Designing a nanobody against an EthD family reductase

The target is an EthD family reductase from Catalinimonas, or possibly one domain of it. Its site is a largely hydrophobic surface where helices, strands and a loop meet. The binder is a nanobody of 125 residues. All structures and binding effects here are predicted by computation, and none is measured.

Target sequence: MSKVVFIIFRKAGFSHEDCIAELRSDRHISIVSKVKGLNKEILNDVKPNANPNAPDAIGELWFDHDEAMTLAMSSPEMVAANEDASTFLDMEKTYAVMVDEYDNMG

Starting nanobody: QVQLVESGGGSVQAGGSLRLSCAASGKTSSIKVMGWFRQAPGKEREGVAALLTGDGSTYYADSVKGRFTVSLDNAKNTVYLQMNSLKPEDTALYYCAAGLNEKGLYDFFPFFAYWGQGTQVTVSA

Structure prediction before any mutation:
């Protein structure tokens, strides 16, 4: 399994709570769910903290393997998801990384 | 908001050259990365080339290295893809894309927020 991790920052004028509500909305979820090869989406709502540089959320999109993930990230369905996200996310600060996962206790 | 318009596509014989253009308009000062993608009939969309607007660094798919060159004209807010020594397998719909954040740019995997409509390139044997 492969995943993309999004470091998510809210758009100016949105509260943290409004940004999370948009990410969890039926509208946004229905658009993201059309991304081909997507096995699951996990949203990590970042807890209140003193770090002014902390993101509002950390998103995870999971795929069977790296090829499926790479194809999905440039797909028309992902473009639509990014267009929707641009209405409530800061697109200059928000970014994504591919990661390798190590379960050090499993 | 950023709008991207590709041009310069067409038909050419193998071994020929074409130059694609992508004119950016709107809040172009926000653009940190410009990329070119392509999609051949029956194939998935793939990255071709990318350019970081900050330092001019360029990246190419292995299949096009040495043949294609990406460049930026800041005065015109236009990115170019010079395609030389074209092969039939380069036949595809070519898309321009723009990202506002260059983090995560590996194998053309940045967060591209804006896309053009595409311009067709056809290379005959």
């Amino acid at each position: 399994m492969s995943k993309v991790v999004f470091i998510i920052f809210r758009k100016a004028g949105f509260s943290h709570e409004d940004c999370i509500a948009e990410l969890r909305s039926d509208r946004h979820i229905s658009i993201v769910s059309k991304v081909k090869g997507l096995n699951k989406e996990i949203l990590n709502d970042v807890k209140p903290n003193a770090n002014p540089n902390a993101p509002d959320a950390i998103g995870e999109l999971w795929f069977d393997h790296d090829e499926a993930m790479t194809l999905a990230m440039s797909s028309p369905e992902m473009v639509a998801a990014n267009e929707d996200a641009s209405t409530f996310l800061d697109m200059e600060k928000t970014y994504a990384v591919m990661v390798d996962e190590y379960d050090n206790m499993g | 908001q950023v709008q991207l318009v590709e041009s310069g596509g067409g038909s050419v014989q193998a071994g020929g050259s074409l130059r694609l253009s992508c004119a950016a308009s709107g809040k172009t000062s926000s653009i940190k990365v410009m990329g070119w993608f392509r999609q051949a009939p029956g194939k998935e969309r793939e990255g071709v080339a990318a350019l970081l607007t900050g330092d001019g660094s360029t990246y190419y798919a292995d299949s096009v290295k040495g043949r294609f060159t990406v460049s930026l004209d800041n005065a015109k807010n236009t990115v170019y893809l010079q395609m030389n020594s074209l092969k039939p397998e380069d036949t595809a719909l070519y898309y321009c894309a723009a990202g506002l954040n260059e983090k995560g740019l590996y194998d053309f995997f940045p967060f591209f927020a804006y896309w053009g409509q595409g311009t067709q390139v056809t290379v005959s044997a």

Numbering is sequential along each chain, without an antibody numbering scheme. On the target, the helical part of the site lies between Met69 and Asn82, the strands supply Val4, Phe6 and Tyr95 through Met98, and the loop runs from Met91 to Thr94. Each candidate makes one change to the parent sequence, meaning the best design so far, and is compared with it. The first parent is the starting nanobody, which the model cannot place on the target with confidence.

The first candidate changes Phe112→His in the binder's CDR3 and ranks worse. Histidine keeps a flat ring but is smaller and more polar than phenylalanine. Neither version has a reliable pose, so contacts cannot explain the difference. Phe112 stays.

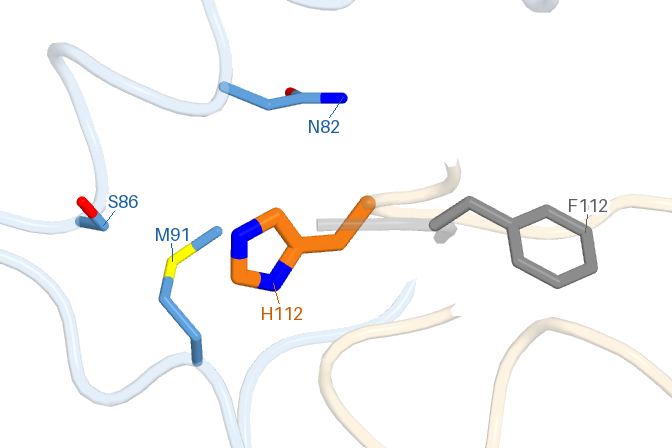
Phe112→His near target Asn82, Ser86 and Met91, with the old side chain in gray, the new one in orange and target residues in blue. These views use one predicted model apiece and draw its polar contacts as dashes; the discussion ignores those that don't recur across predictions.

With Ala113→Val, also in CDR3, predicted affinity rises. The binder now takes up a defined position, with Val113 packed against the target's Met91. Valine's extra methyl groups suit a nonpolar methionine side chain, and this contact plausibly helps settle the loop. The candidate becomes the parent sequence.

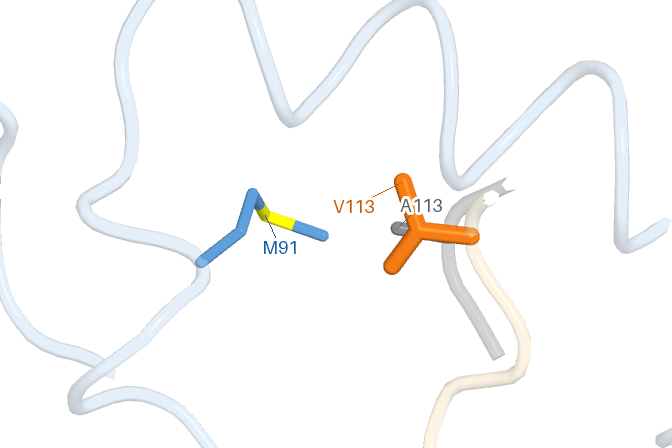
Ala113→Val beside target Met91.

Gly104→Ala in CDR3 ranks worse than this new parent. The binder's glycine only grazes Ala96 and Val97 on the target strand, and with alanine the pose becomes uncertain. Even a methyl group may crowd this spot, or the loop may need a backbone shape that glycine adopts most easily. The change is dropped.

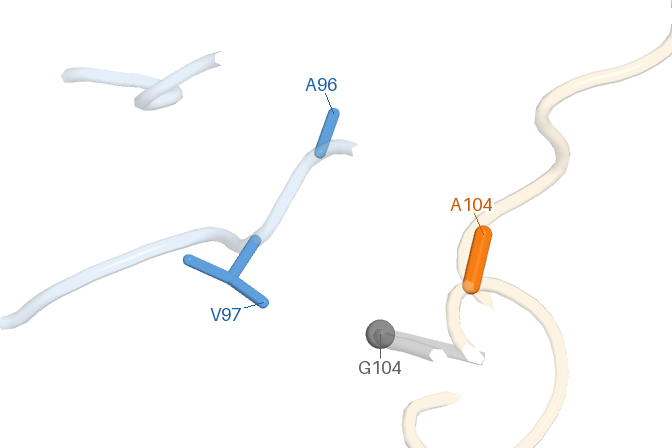
Gly104→Ala next to target Ala96 and Val97.

The next candidate carries Ser30→Phe in CDR1, and predicted affinity falls. The binder's serine lightly touches the target's Glu92, while the phenylalanine version has no dependable placement. A bulky nonpolar ring may be a poor neighbor for that charged residue, though there is no pose to confirm it. Serine is retained.

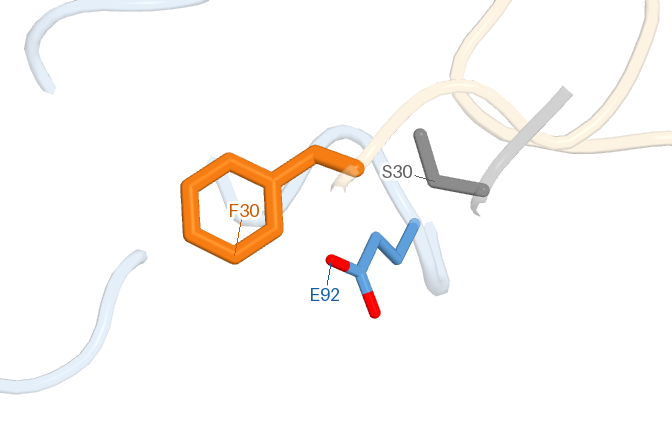
Ser30→Phe near target Glu92.

Pro110→Leu in CDR3 ranks better. Proline has no consistent contact with the target, and leucine only brushes its Met73. More happens next door, where the binder's Phe109 gains packing against target Ala96 and Val97, although binder Asn101 loses a hydrogen bond to the backbone of target Thr94. Proline restricts the backbone, so removing it may let the neighboring ring seat more fully. Leu110 joins Val113 in the parent sequence.

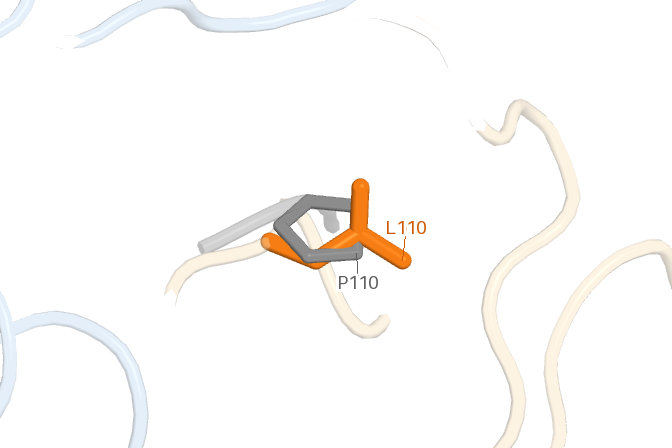
Pro110→Leu, with no target residue close enough to be drawn.

When CDR3 takes Phe109→Leu, predicted affinity falls. The phenylalanine spans the target's strands and a helix, packing against Val4, Met73, Ala96, Val97 and Met98. Leucine keeps Met98 and picks up Thr70 but loses the others. It is hydrophobic too, which suggests that the ring's size and flat shape are what is missed. The parent is unchanged.

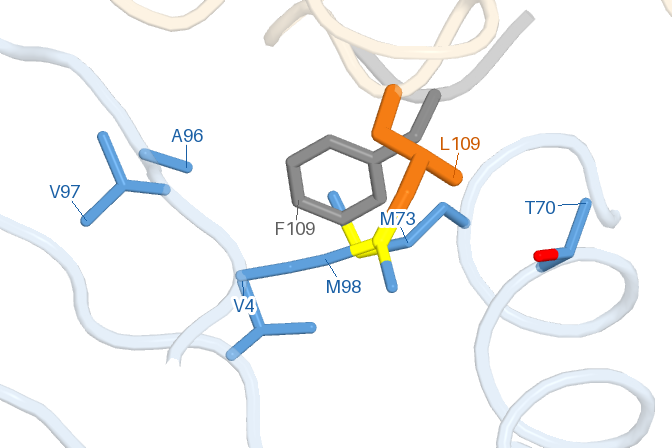
Phe109→Leu among target Val4, Thr70, Met73, Ala96, Val97 and Met98.

Phe109→Ile, at the same position, ranks far worse. The ring's broad packing gives way to a complex that can no longer be modelled with confidence. Isoleucine branches close to the backbone and lacks phenylalanine's reach, so it probably cannot fill the same space. Phe109 remains.

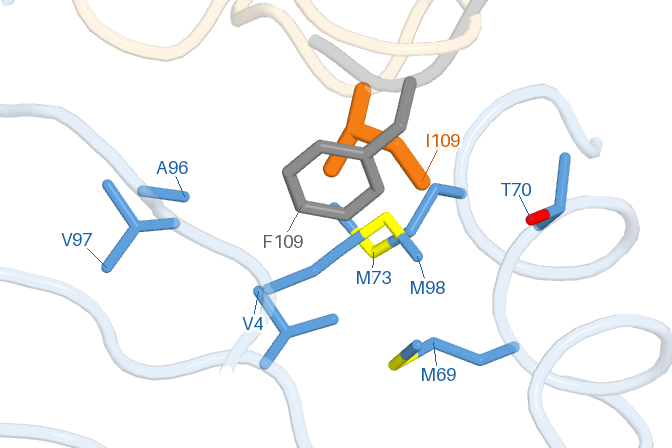
Phe109→Ile with target Val4, Met69, Thr70, Met73 and Ala96 through Met98.

With Phe112→Trp in CDR3, predicted affinity rises sharply. The binder's phenylalanine makes only glancing contact with the target's Asn82, whereas Trp112 forms a hydrogen bond to it through its own backbone. Since the indole ring does not make that bond, its role may be indirect, perhaps holding the loop in a favorable shape. The contacts only partly explain so large a gain. The parent sequence now carries Leu110, Trp112 and Val113.

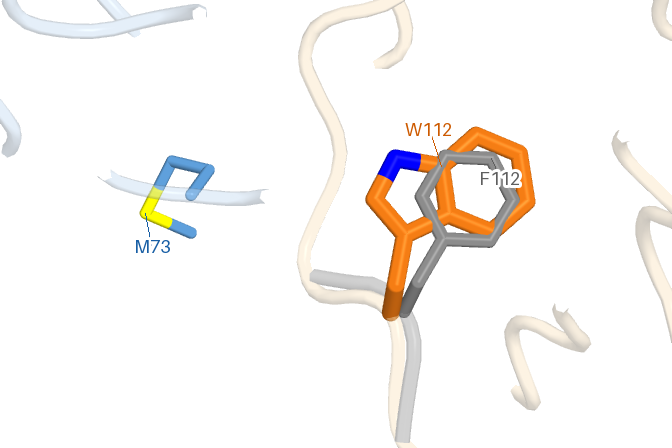
Phe112→Trp near target Met73.

Phe111→Met in CDR3 ranks about the same. The phenylalanine packs against the target's Phe6, Asn82, Met91 and Thr94, and methionine keeps these contacts except for exchanging Asn82 for Tyr95. A flexible nonpolar chain apparently covers this patch about as well as a ring. With no clear gain, the parent keeps Phe111.

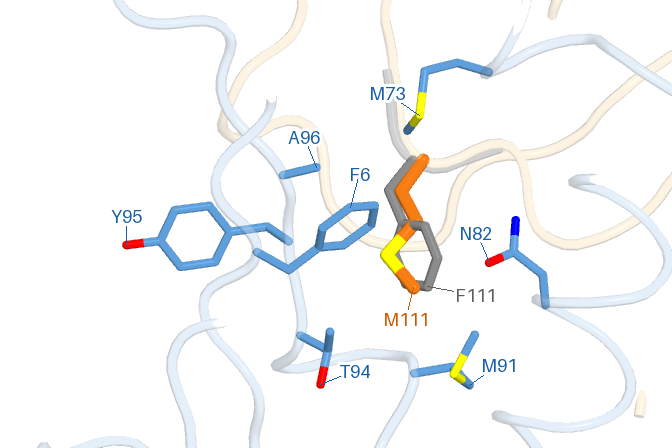
Phe111→Met among target residues including Phe6, Asn82, Met91, Thr94 and Tyr95.

Gly104→Ile in CDR3 ranks far worse. Glycine's light touch on target Ala96 and Val97 disappears, and isoleucine finds no lasting contact of its own. Elsewhere, binder Asn101 loses its hydrogen bonds to the backbone of target Glu92 and Lys93, and binder Phe109 comes away from target Thr70. The bulky side chain seems to displace the loop, so the change is discarded.

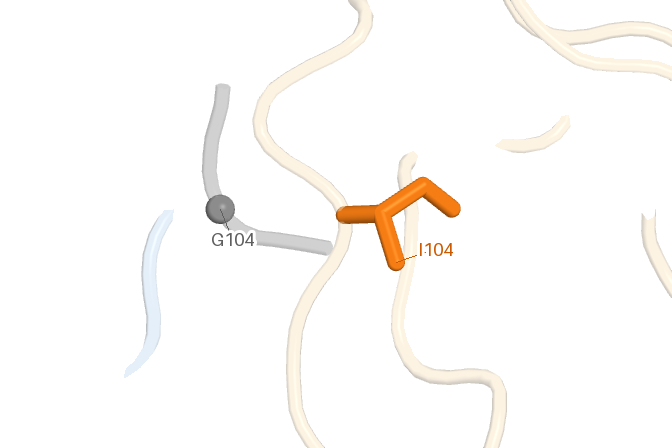
Gly104→Ile, with the old binder laid onto the new pose and no target residue near enough to be drawn.

Another candidate tries Gly104→Ser, and predicted affinity falls steeply. Serine replaces glycine's faint contact with a hydrogen bond to the backbone of target Ala96, and binder Lys27 gains packing on target Glu92. However, the binder's Ser30, Arg45 and Leu100 lose their packing on the target's Glu92, Ser74 and Met91, respectively. A new hydrogen bond can apparently cost more than it returns if the binder must shift to make it. Glycine stays.

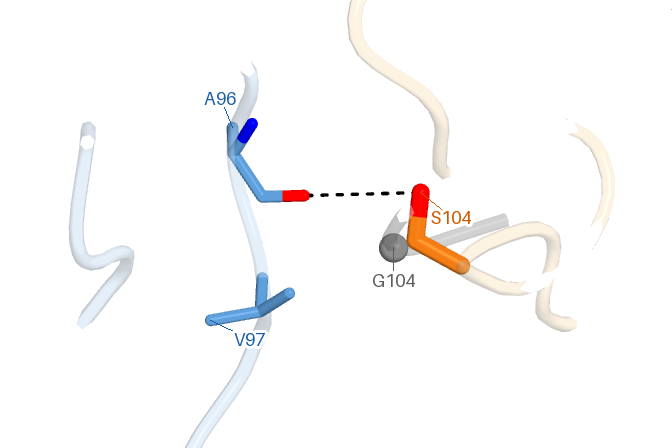
Gly104→Ser beside target Ala96 and Val97.

Phe111→Trp in CDR3 leaves predicted affinity essentially level. Tryptophan preserves the packing on target Phe6, Asn82, Met91 and Thr94 and adds a hydrogen bond to Asn82. Meanwhile, the binder's Phe37, Glu44 and Phe109 lose packing on the target's Ser74, Leu71 and Thr70, respectively. Binder Glu44 also moves close to target Glu67, bringing negative charges together. Gains and losses plausibly cancel, and the parent sequence stands.

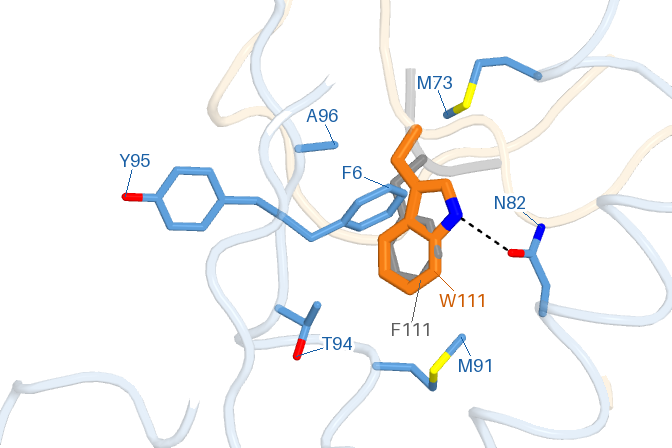
Phe111→Trp among target residues including Phe6, Asn82, Met91 and Thr94.

Phe109→Leu is tried again, now with Trp112 in the parent, and it ranks far worse. Leucine holds on to the target's Thr70, Met73 and Met98 but gives up the ring's packing on Val4, Ala96 and Val97. Those strand residues are lost in both backgrounds, which supports the idea that leucine is too small to bridge the site. It is not carried forward.

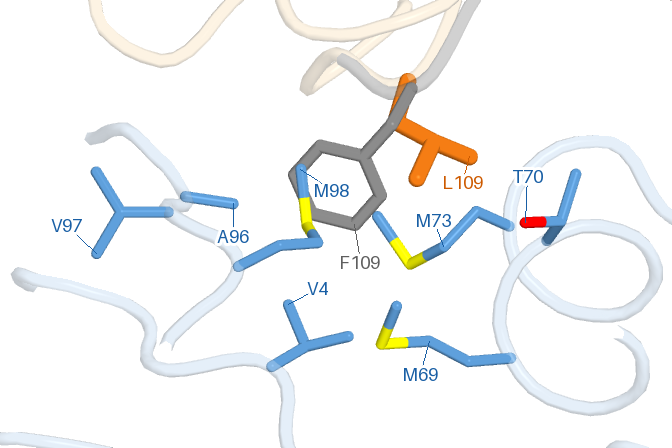
Phe109→Leu in the Trp112 background, with target Val4, Met69, Thr70, Met73 and Ala96 through Met98.

For Val113→Thr in CDR3, predicted affinity falls. Both side chains pack against the target's Met91, so the contacts alone do not separate them. Threonine has nearly valine's shape, with a hydroxyl in place of a methyl, and that polar group is probably less at home against methionine. Valine is kept.

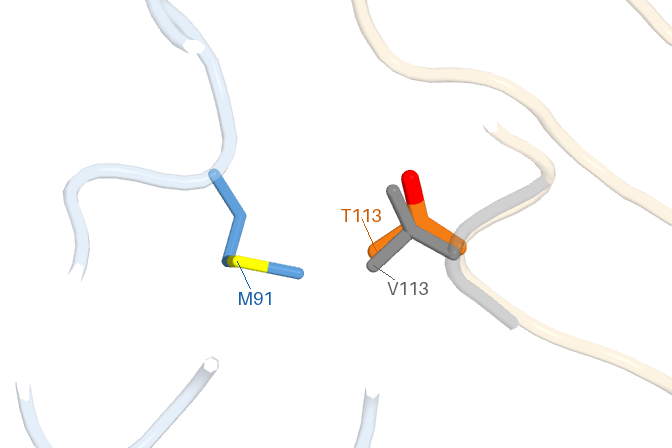
Val113→Thr against target Met91.

The candidate with Phe109→Met in CDR3 ranks far worse. Methionine packs against the target's Met69, Thr70, Met73 and Met98, but misses Val4, Ala96 and Val97, which phenylalanine reaches. It leans toward the helix and leaves much of the strand surface uncovered. As with leucine and isoleucine, hydrophobicity seems insufficient without the broad ring. Phe109 is retained.

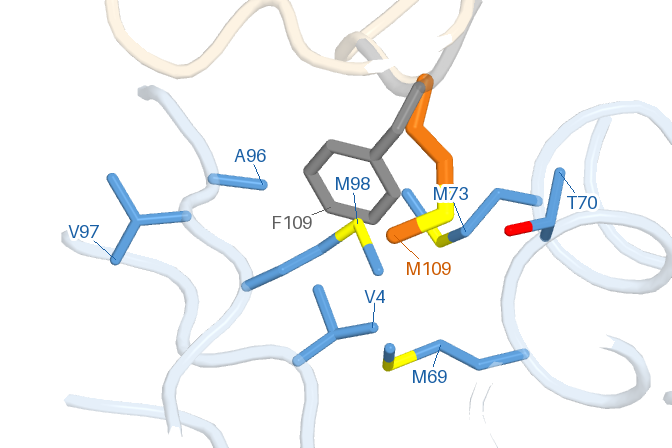
Phe109→Met with target Val4, Met69, Thr70, Met73 and Ala96 through Met98.

Leu100→His in CDR3 brings a large fall in predicted affinity. The binder's leucine rests against Met91 and Glu92 in the target loop, and with histidine the model loses confidence in the pose. A polar ring may fit poorly against Met91, the same residue that binder Phe111 and Val113 touch. The parent keeps leucine.

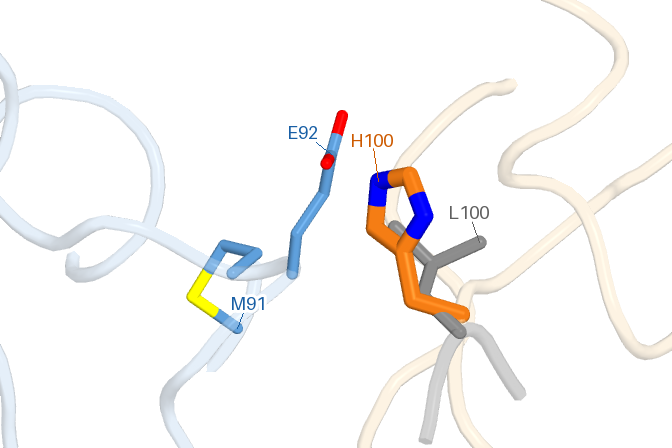
Leu100→His beside target Met91 and Glu92.

Gly104→Asp in CDR3 ranks far worse. Aspartate makes no stable contact where glycine skims target Ala96 and Val97. Binder Lys27 gains packing on target Glu92, but binder Arg45 leaves target Ser74, and binder Asn101 loses its hydrogen bond to the backbone of target Lys93. Charge may add a penalty, yet nonpolar, polar and acidic replacements all rank worse here, so limited room or a need for glycine's flexibility is the likelier common cause. The change is dropped.

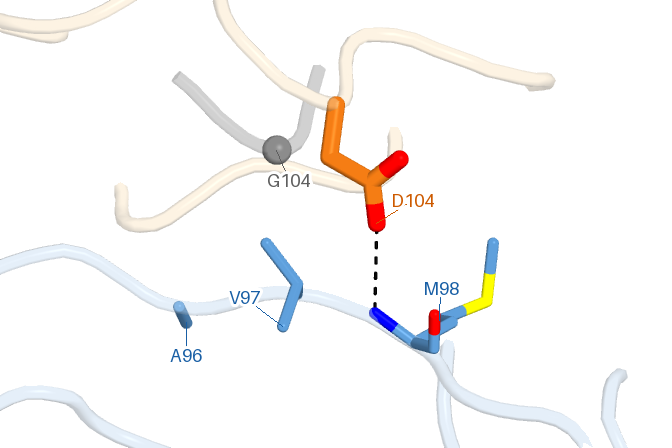
Gly104→Asp near target Ala96, Val97 and Met98.

The best design overall combines Pro110→Leu, Phe112→Trp and Ala113→Val. It ranks far better than the starting nanobody, and its interface is predicted with confidence.

Final nanobody: QVQLVESGGGSVQAGGSLRLSCAASGKTSSIKVMGWFRQAPGKEREGVAALLTGDGSTYYADSVKGRFTVSLDNAKNTVYLQMNSLKPEDTALYYCAAGLNEKGLYDFFLFWVYWGQGTQVTVSA

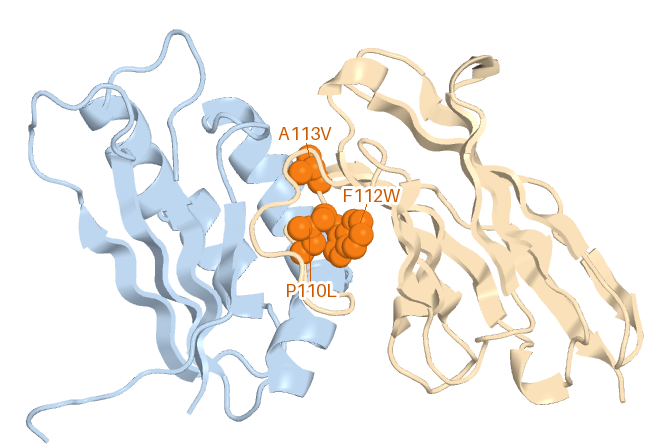
The whole final complex, with the target in pale blue, the binder in pale orange and the side chains that differ from the start as orange spheres.

Against this target, the predictions favor an interface carried mainly by hydrophobic CDR3 residues. Binder position 109 needs a broad ring, with phenylalanine bridging the target's Val4 and Ala96 through Met98 to its helical Thr70 and Met73. Around target Met91, the binder does best with nonpolar Leu100 and Val113, while position 111 accepts phenylalanine, methionine or tryptophan about equally. Tryptophan is preferred at 112, where the backbone bonds to target Asn82, and leucine is preferred to proline at 110, probably for its effect on the loop.

Other modelled contacts surround this core, though no candidate changes the residues that follow. Binder Asn101 hydrogen bonds to the backbone of target Glu92 and Lys93, and binder Lys27 forms a salt bridge with Glu92. The binder's Lys103 and Tyr106 pack on the target's Tyr95 and Met98, respectively, while framework residues Phe37, Glu44, Arg45 and Trp115 lie against the target's helical surface.

The predictions argue against replacing the binder's Gly104, putting an aliphatic side chain or methionine at 109, adding a bulky ring at 30, or introducing polar groups at 100 and 113. They favor full nonpolar packing with an undisturbed CDR3 over an extra hydrogen bond gained at the expense of contacts elsewhere.